Q: What surface of the target does the binder cover?

A: The target is a RelE/ParE family toxin from a type II toxin-antitoxin system in Phyllobacteriaceae. The site comprises a strand near its N-terminus and the neighbouring helices. Everything said here about structures and binding is calculated, with nothing measured.

Q: The target sequence is: MKLVFLASTKPDLEWFRTYYEKIFPEGAGAARRQYVKAIDNIVFNPYIGRQVGMEGLRKFPVRKTPFAIVYEVFDDRVEIIRIWDQRADPELLELHEEAAVLE

The starting design, a 94-residue minibinder, is: MKIEFSKEDGKYIAELIMDNGSAIVILTKDEGTLYIEGKIFVFNVRENREAAEAIFDVILLYYPELEDDPDFKEFKRRFSKIFKKVLKEIDAEQ

Backbone model:
Amino acid sequence: MKLVFLASTKPDLEWFRTYYEKIFPEGAGAARRQYVKAIDNIVFNPYIGRQVGMEGLRKFPVRKTPFAIVYEVFDDRVEIIRIWDQRADPELLELHEEAAVLE
Amino acid sequence: MKIEFSKEDGKYIAELIMDNGSAIVILTKDEGTLYIEGKIFVFNVRENREAAEAIFDVILLYYPELEDDPDFKEFKRRFSKIFKKVLKEIDAEQ
């Protein structure tokens, strides 16, 4: 299963890294392990995440962190759309995403 | 740790070979593809001009011990040069 990081994830990855480097460094190791586990779960079963918004759009939490992986499943790939800080303003998610049309 | 760089059939290939694993990056003008821990991560190069940094961030999620490793610092330096060259080639297509 191929995982495709869409350009929309760039600021999310930067925020994830910055958060655990500067704001909550004590949680960095655990967060990395939970992120890897979340990716492993999605690769093993792409339908594990809760369906949200448009058909095919799914969300799966990075446990014990404020982050969730927002992704879409295709026959040959999973497209990672956001690594979303769930504390962030929901309007920002809707304003920046191709799937926001339905929410 | 061993780092290797090559070019084959218009593709740049960058390899990290460690005792406990490996990471392979294949770079074209269209995509950067990271093979790591049996997974395939794809980054759009044309739409994500900072894809190199994203690739490094994912490698560090799997191998956090590399953050201060001098060979990994050299890997990042050399890969960044190649990535900039690829970006220049894209810009020249106009």

What happens when the binder takes Asn48Glu and Glu50Asp together?

A: The modelled interaction gets weaker. Both positions lie in a loop, but neither the start nor this mutant has a reliable predicted placement on the target, so contacts offer no explanation. The start remains the reference, the best design so far.

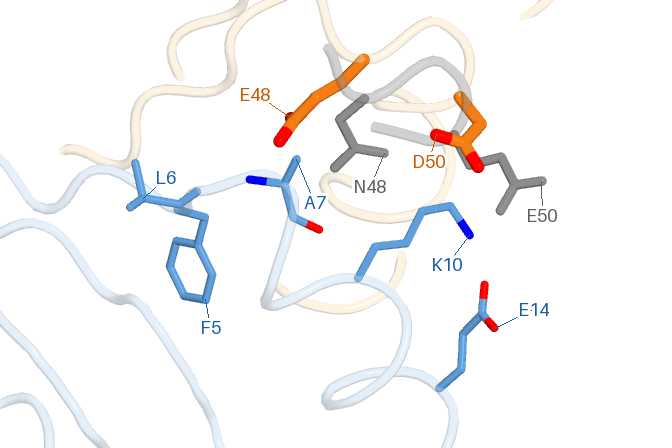
Asn48Glu and Glu50Asp with target Ala7, Lys10 and Glu14; close-ups show old side chains in gray, new ones in orange and target residues in blue. Each close-up shows one of several predicted models, with close polar atoms joined by dashes; the text goes by what most predictions agree on, which may be fewer bonds.

Q: What about Phe43Val with Leu61Glu?

A: This pair weakens the modelled interaction. It shrinks a hydrophobic side chain in the binder's fifth strand and puts a charge in its first helix. The placement stays uncertain, and neither change can be singled out.

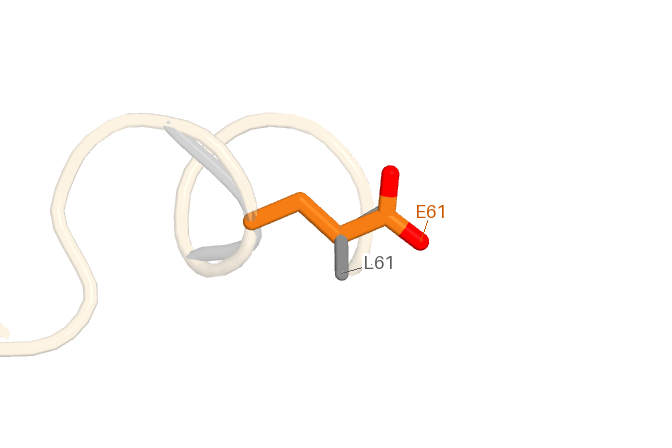
Leu61Glu, with the old binder laid onto the new pose and no target residue close enough to draw.

Q: And Glu50Tyr?

A: The modelled interaction stays about level. Trading the loop's acid for an aromatic ring still leaves the binder without a dependable pose.

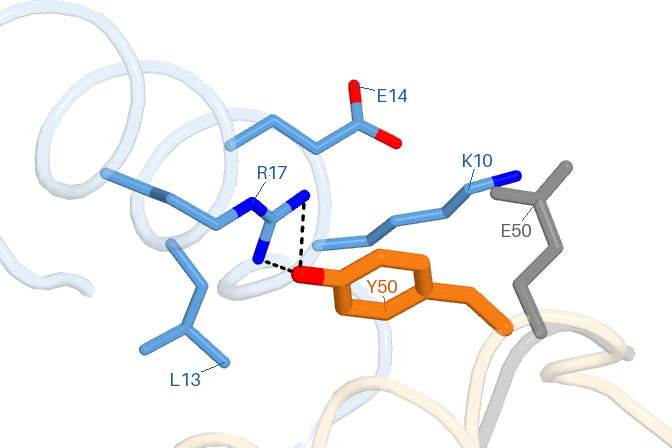
Glu50Tyr with target Lys10, Leu13, Glu14 and Arg17.

Q: What does Phe43Trp do?

A: It leaves the modelled interaction essentially unchanged. With the binder's position unsettled, this says little about whether a larger ring fits on the strand.

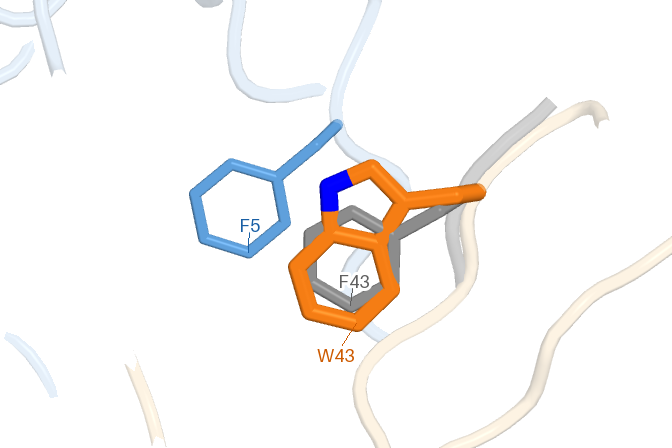
Phe43Trp with target Phe5.

Q: How do Asn48Asp and Glu67Gln fare together?

A: They make no real difference to the modelled interaction. One loop gains a negative charge and another loses one, with no trustworthy pose emerging. The start is still the reference.

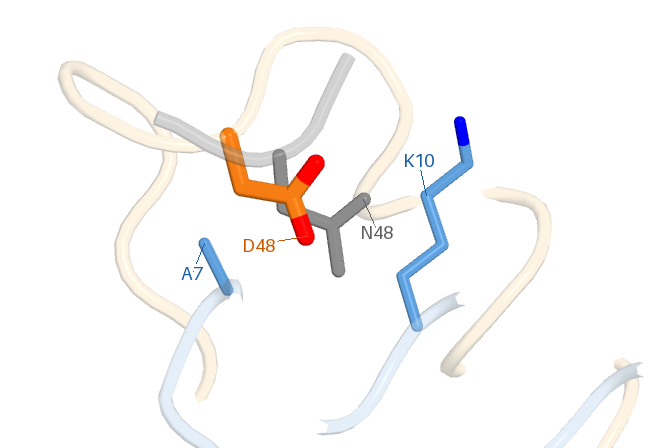
Asn48Asp with target Ala7 and Lys10.

Q: What comes of Asn44Ile?

A: The modelled interaction gets much stronger, and the binder now has a well-defined pose. Ile44, on the fifth strand, rests against target Val4. Isoleucine is hydrophobic and favors strands more than asparagine does, so it may both cover the valine and steady the binder's strand. This mutant becomes the reference.

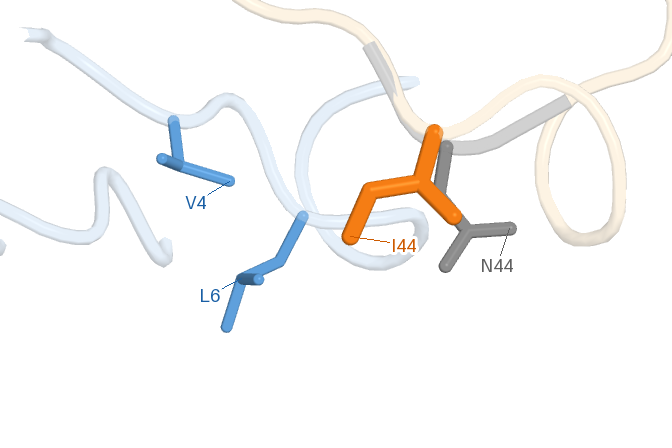
Asn44Ile with target Val4 and Leu6.

Q: What is the effect of Glu67Ile?

A: It strengthens the modelled interaction and is carried forward. Neither side chain at this loop position keeps in contact with the target, so the contacts do not explain the gain.

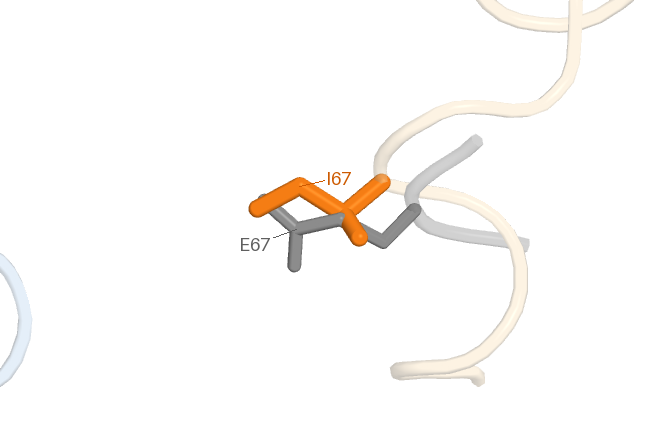
Glu67Ile, with no target residue close enough to draw.

Q: And Phe43His?

A: The modelled interaction gets far weaker. In the reference, binder Phe43 lies against target Phe5; with histidine, the pose becomes uncertain. The smaller, more polar ring is probably a poor partner for that hydrophobic side chain.

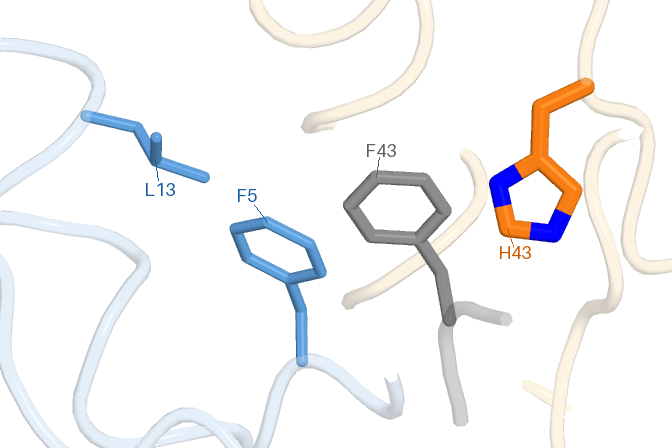
Phe43His with target Phe5 and Leu13, the mutant laid onto the earlier design's pose.

Q: What happens with Leu61Met?

A: A weaker modelled interaction results. Binder Leu61 sits against target Arg32 and Tyr35, with a backbone hydrogen bond to Arg32. Methionine keeps these and also reaches target Phe16, while binder Lys39 gains contact with target Val43. The added contacts do not account for the loss, and the change is not kept.

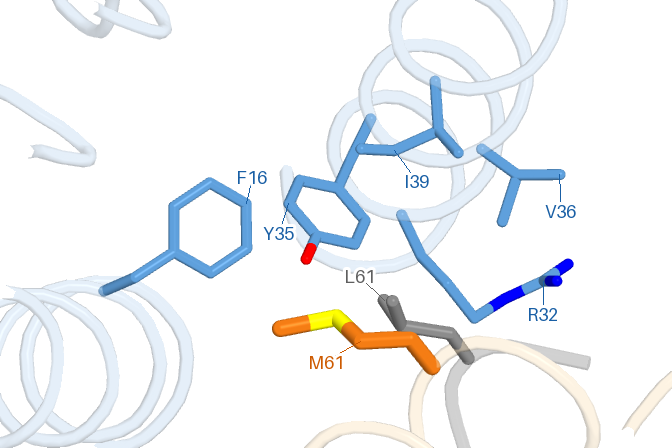
Leu61Met with target Phe16, Arg32, Tyr35, Val36 and Ile39.

Q: What about Ala54Ser?

A: Here the modelled interaction weakens. Ala54, in the binder's first helix, only grazes target Leu13, and serine grazes both Leu13 and Lys10. Such light contacts give no clear reason, and the reference stands.

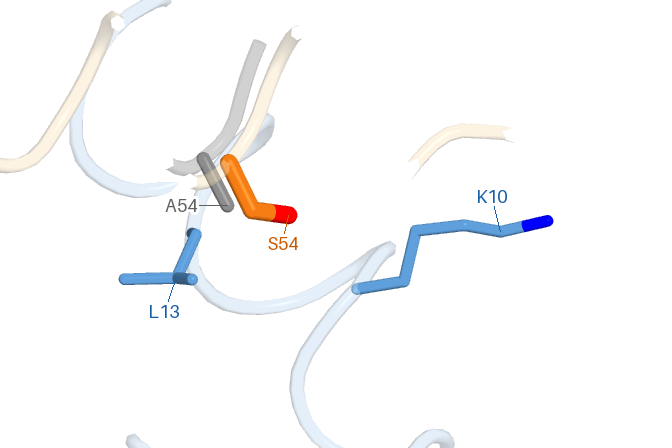
Ala54Ser with target Lys10 and Leu13.

Q: How does Phe43Tyr fare?

A: The modelled interaction becomes much weaker, although tyrosine still meets target Phe5. The only chemical difference is a hydroxyl, which may be crowded or lack a hydrogen-bonding partner in this hydrophobic spot.

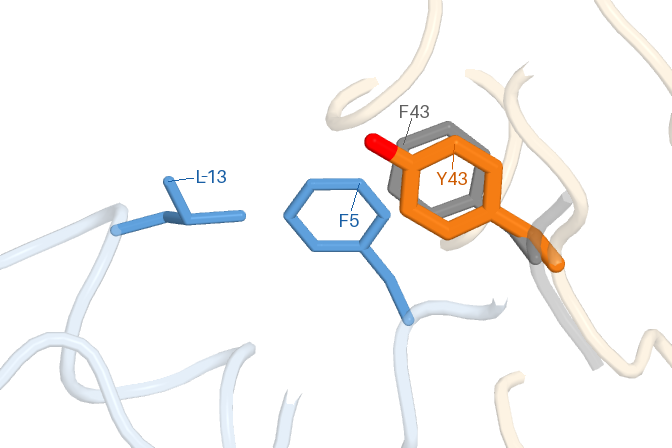
Phe43Tyr with target Phe5 and Leu13.

Q: What does Lys39Arg do?

A: It greatly weakens the modelled interaction. Binder Lys39, on the fifth strand, forms a salt bridge with target Asp40 and lies against both Asp40 and Ile39. Arginine keeps the bridge but loses the packing, suggesting that lysine's slimmer shape matters along with its charge.

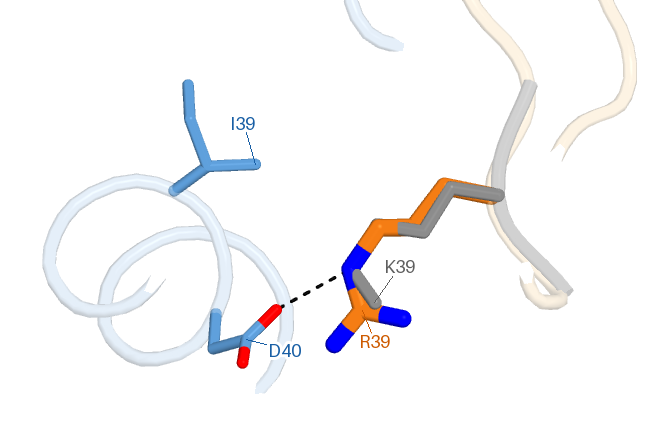
Lys39Arg with target Ile39 and Asp40.

Q: And Glu47Lys?

A: The modelled interaction is far weaker. Either side chain in this binder loop just brushes target Ala7, but neighbouring Asn48 shifts its contact from target Lys10 to Ala7. Reversing the charge may disturb the loop near that positive lysine.

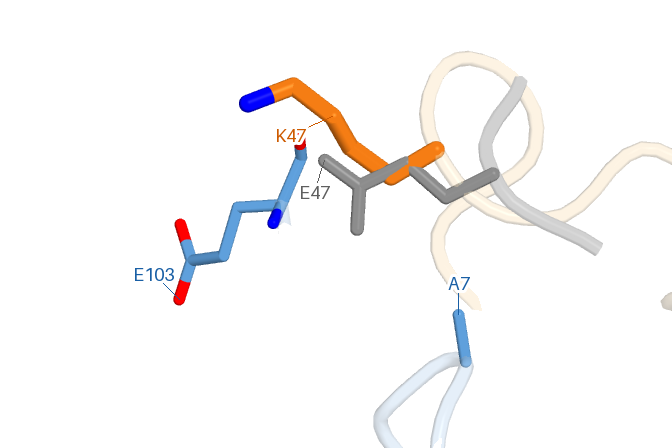
Glu47Lys with target Ala7 and Glu103.

Q: What comes of combining Phe43Tyr and Leu61Arg?

A: The modelled interaction gets much weaker. The reference has Phe43 on target Phe5 and Leu61 on target Arg32 and Tyr35, whereas the mutant has no reliable pose. An arginine near Arg32 could be repelled, but Phe43Tyr is already very costly alone, so the arginine's share is unclear.

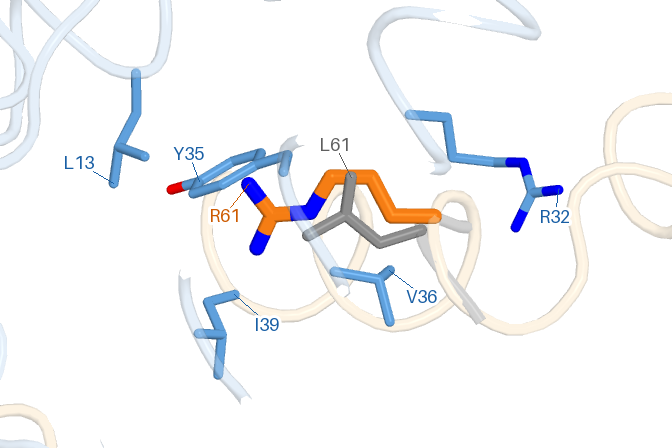
Leu61Arg with target Leu13, Arg32, Tyr35, Val36 and Ile39, the mutant laid onto the earlier design's pose.

Q: And combining Ala54Ser and Leu61Met?

A: Together they make the modelled interaction stronger, though each weakens it alone. Ser54 again grazes target Lys10 and Leu13. Met61 lies against target Phe16 and Tyr35, giving up leucine's contacts with Arg32. Binder Lys39 gains target Val43, and binder Val58 gains target Phe5, a contact seen in neither single mutant. The pair may let the helix settle differently against the hydrophobic surface. Both changes enter the reference.

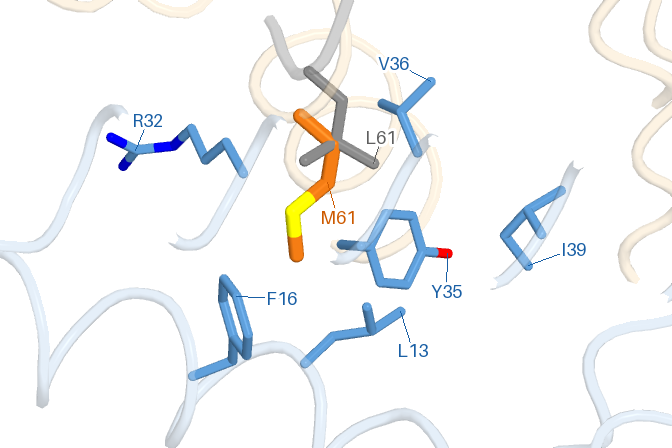
Leu61Met with target Leu13, Phe16, Arg32, Tyr35, Val36 and Ile39.

Q: What happens with Glu50Gly?

A: The modelled interaction gets stronger, and this becomes the reference. Binder Glu50 packs against target Lys10 and forms a salt bridge with it, while glycine hardly touches it. Losing those contacts does not explain a gain; perhaps glycine's backbone freedom suits the loop.

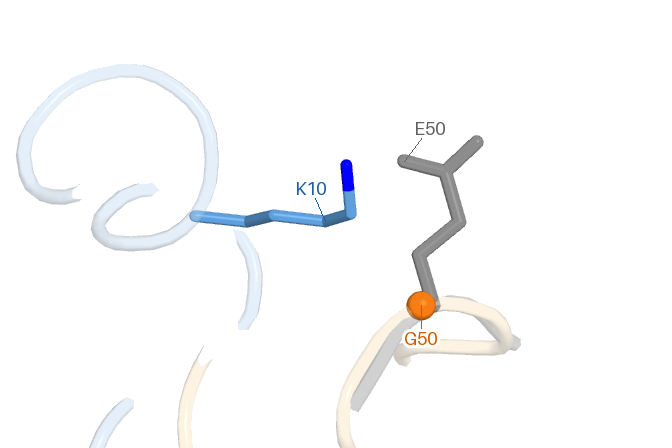
Glu50Gly with target Lys10.

Q: What is the effect of Phe41Asn?

A: It leaves the modelled interaction far weaker. Binder Phe41 reaches from the fifth strand to target Leu3, Phe5 and Ile39, and without it the pose becomes uncertain. A small polar amide presumably cannot fill that hydrophobic patch.

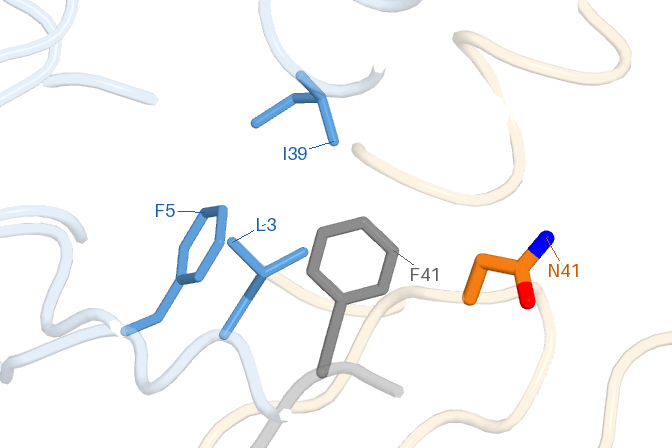
Phe41Asn with target Leu3, Phe5 and Ile39, the mutant laid onto the earlier design's pose.

Q: And Phe41Asn with Leu60Gln?

A: Again the modelled interaction gets much weaker, with no dependable pose. In the reference, helix residue Leu60 only skims target Arg32. Losing Phe41 and its hydrophobic contacts suffices for a large drop, so little can be said about the glutamine.

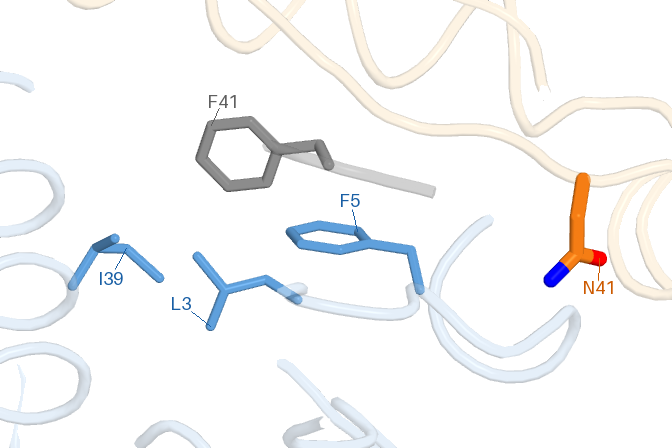
Phe41Asn in the double mutant with target Leu3, Phe5 and Ile39, laid onto the earlier design's pose.

Q: Which design is best overall?

A: The one carrying Asn44Ile, Glu50Gly, Ala54Ser, Leu61Met and Glu67Ile. Its modelled interaction is much stronger than the start's, and its interface is predicted with confidence.

Its sequence is: MKIEFSKEDGKYIAELIMDNGSAIVILTKDEGTLYIEGKIFVFIVRENRGAAESIFDVILMYYPELIDDPDFKEFKRRFSKIFKKVLKEIDAEQ

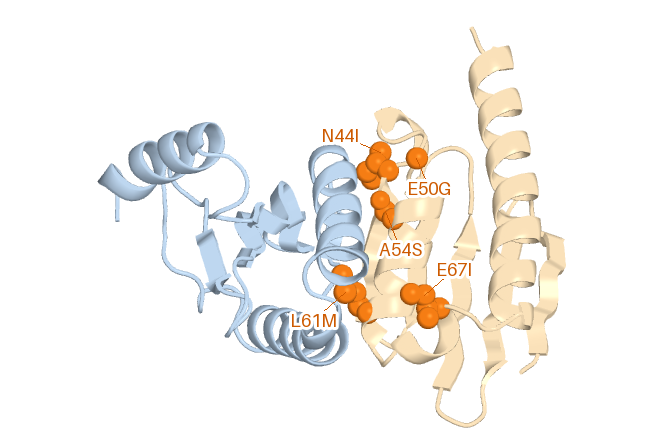
The whole final complex, with the target in pale blue, the binder in pale orange and side chains that differ from the start as orange spheres.

Q: What does this target want from a binder?

A: The predictions favor a strand that pairs with the target's N-terminal strand. Binder Ile40 makes backbone hydrogen bonding with target Leu3, and Val42 with Leu3 and Phe5. Hydrophobic side chains accompany that pairing: Phe41 against target Leu3, Phe5 and Ile39, Phe43 against Phe5, and Val42 and Ile44 against Val4. Binder Lys39 adds a salt bridge to target Asp40 and packs against Val43.

The binder's helix covers the adjoining surface, with Val58 on target Phe5, Tyr62 on Val36, and Met61 on Phe16, Tyr35 and, in the final model, Arg32. Binder Asp57 forms a salt bridge with target Arg17. Methionine at 61 and serine at 54 are favored only as a pair. In the loops, the predictions prefer glycine at 50 and isoleucine at 67, for reasons the contacts leave open.

They disfavor asparagine at binder positions 41 and 44, histidine or tyrosine at 43, arginine at 39 and lysine at 47.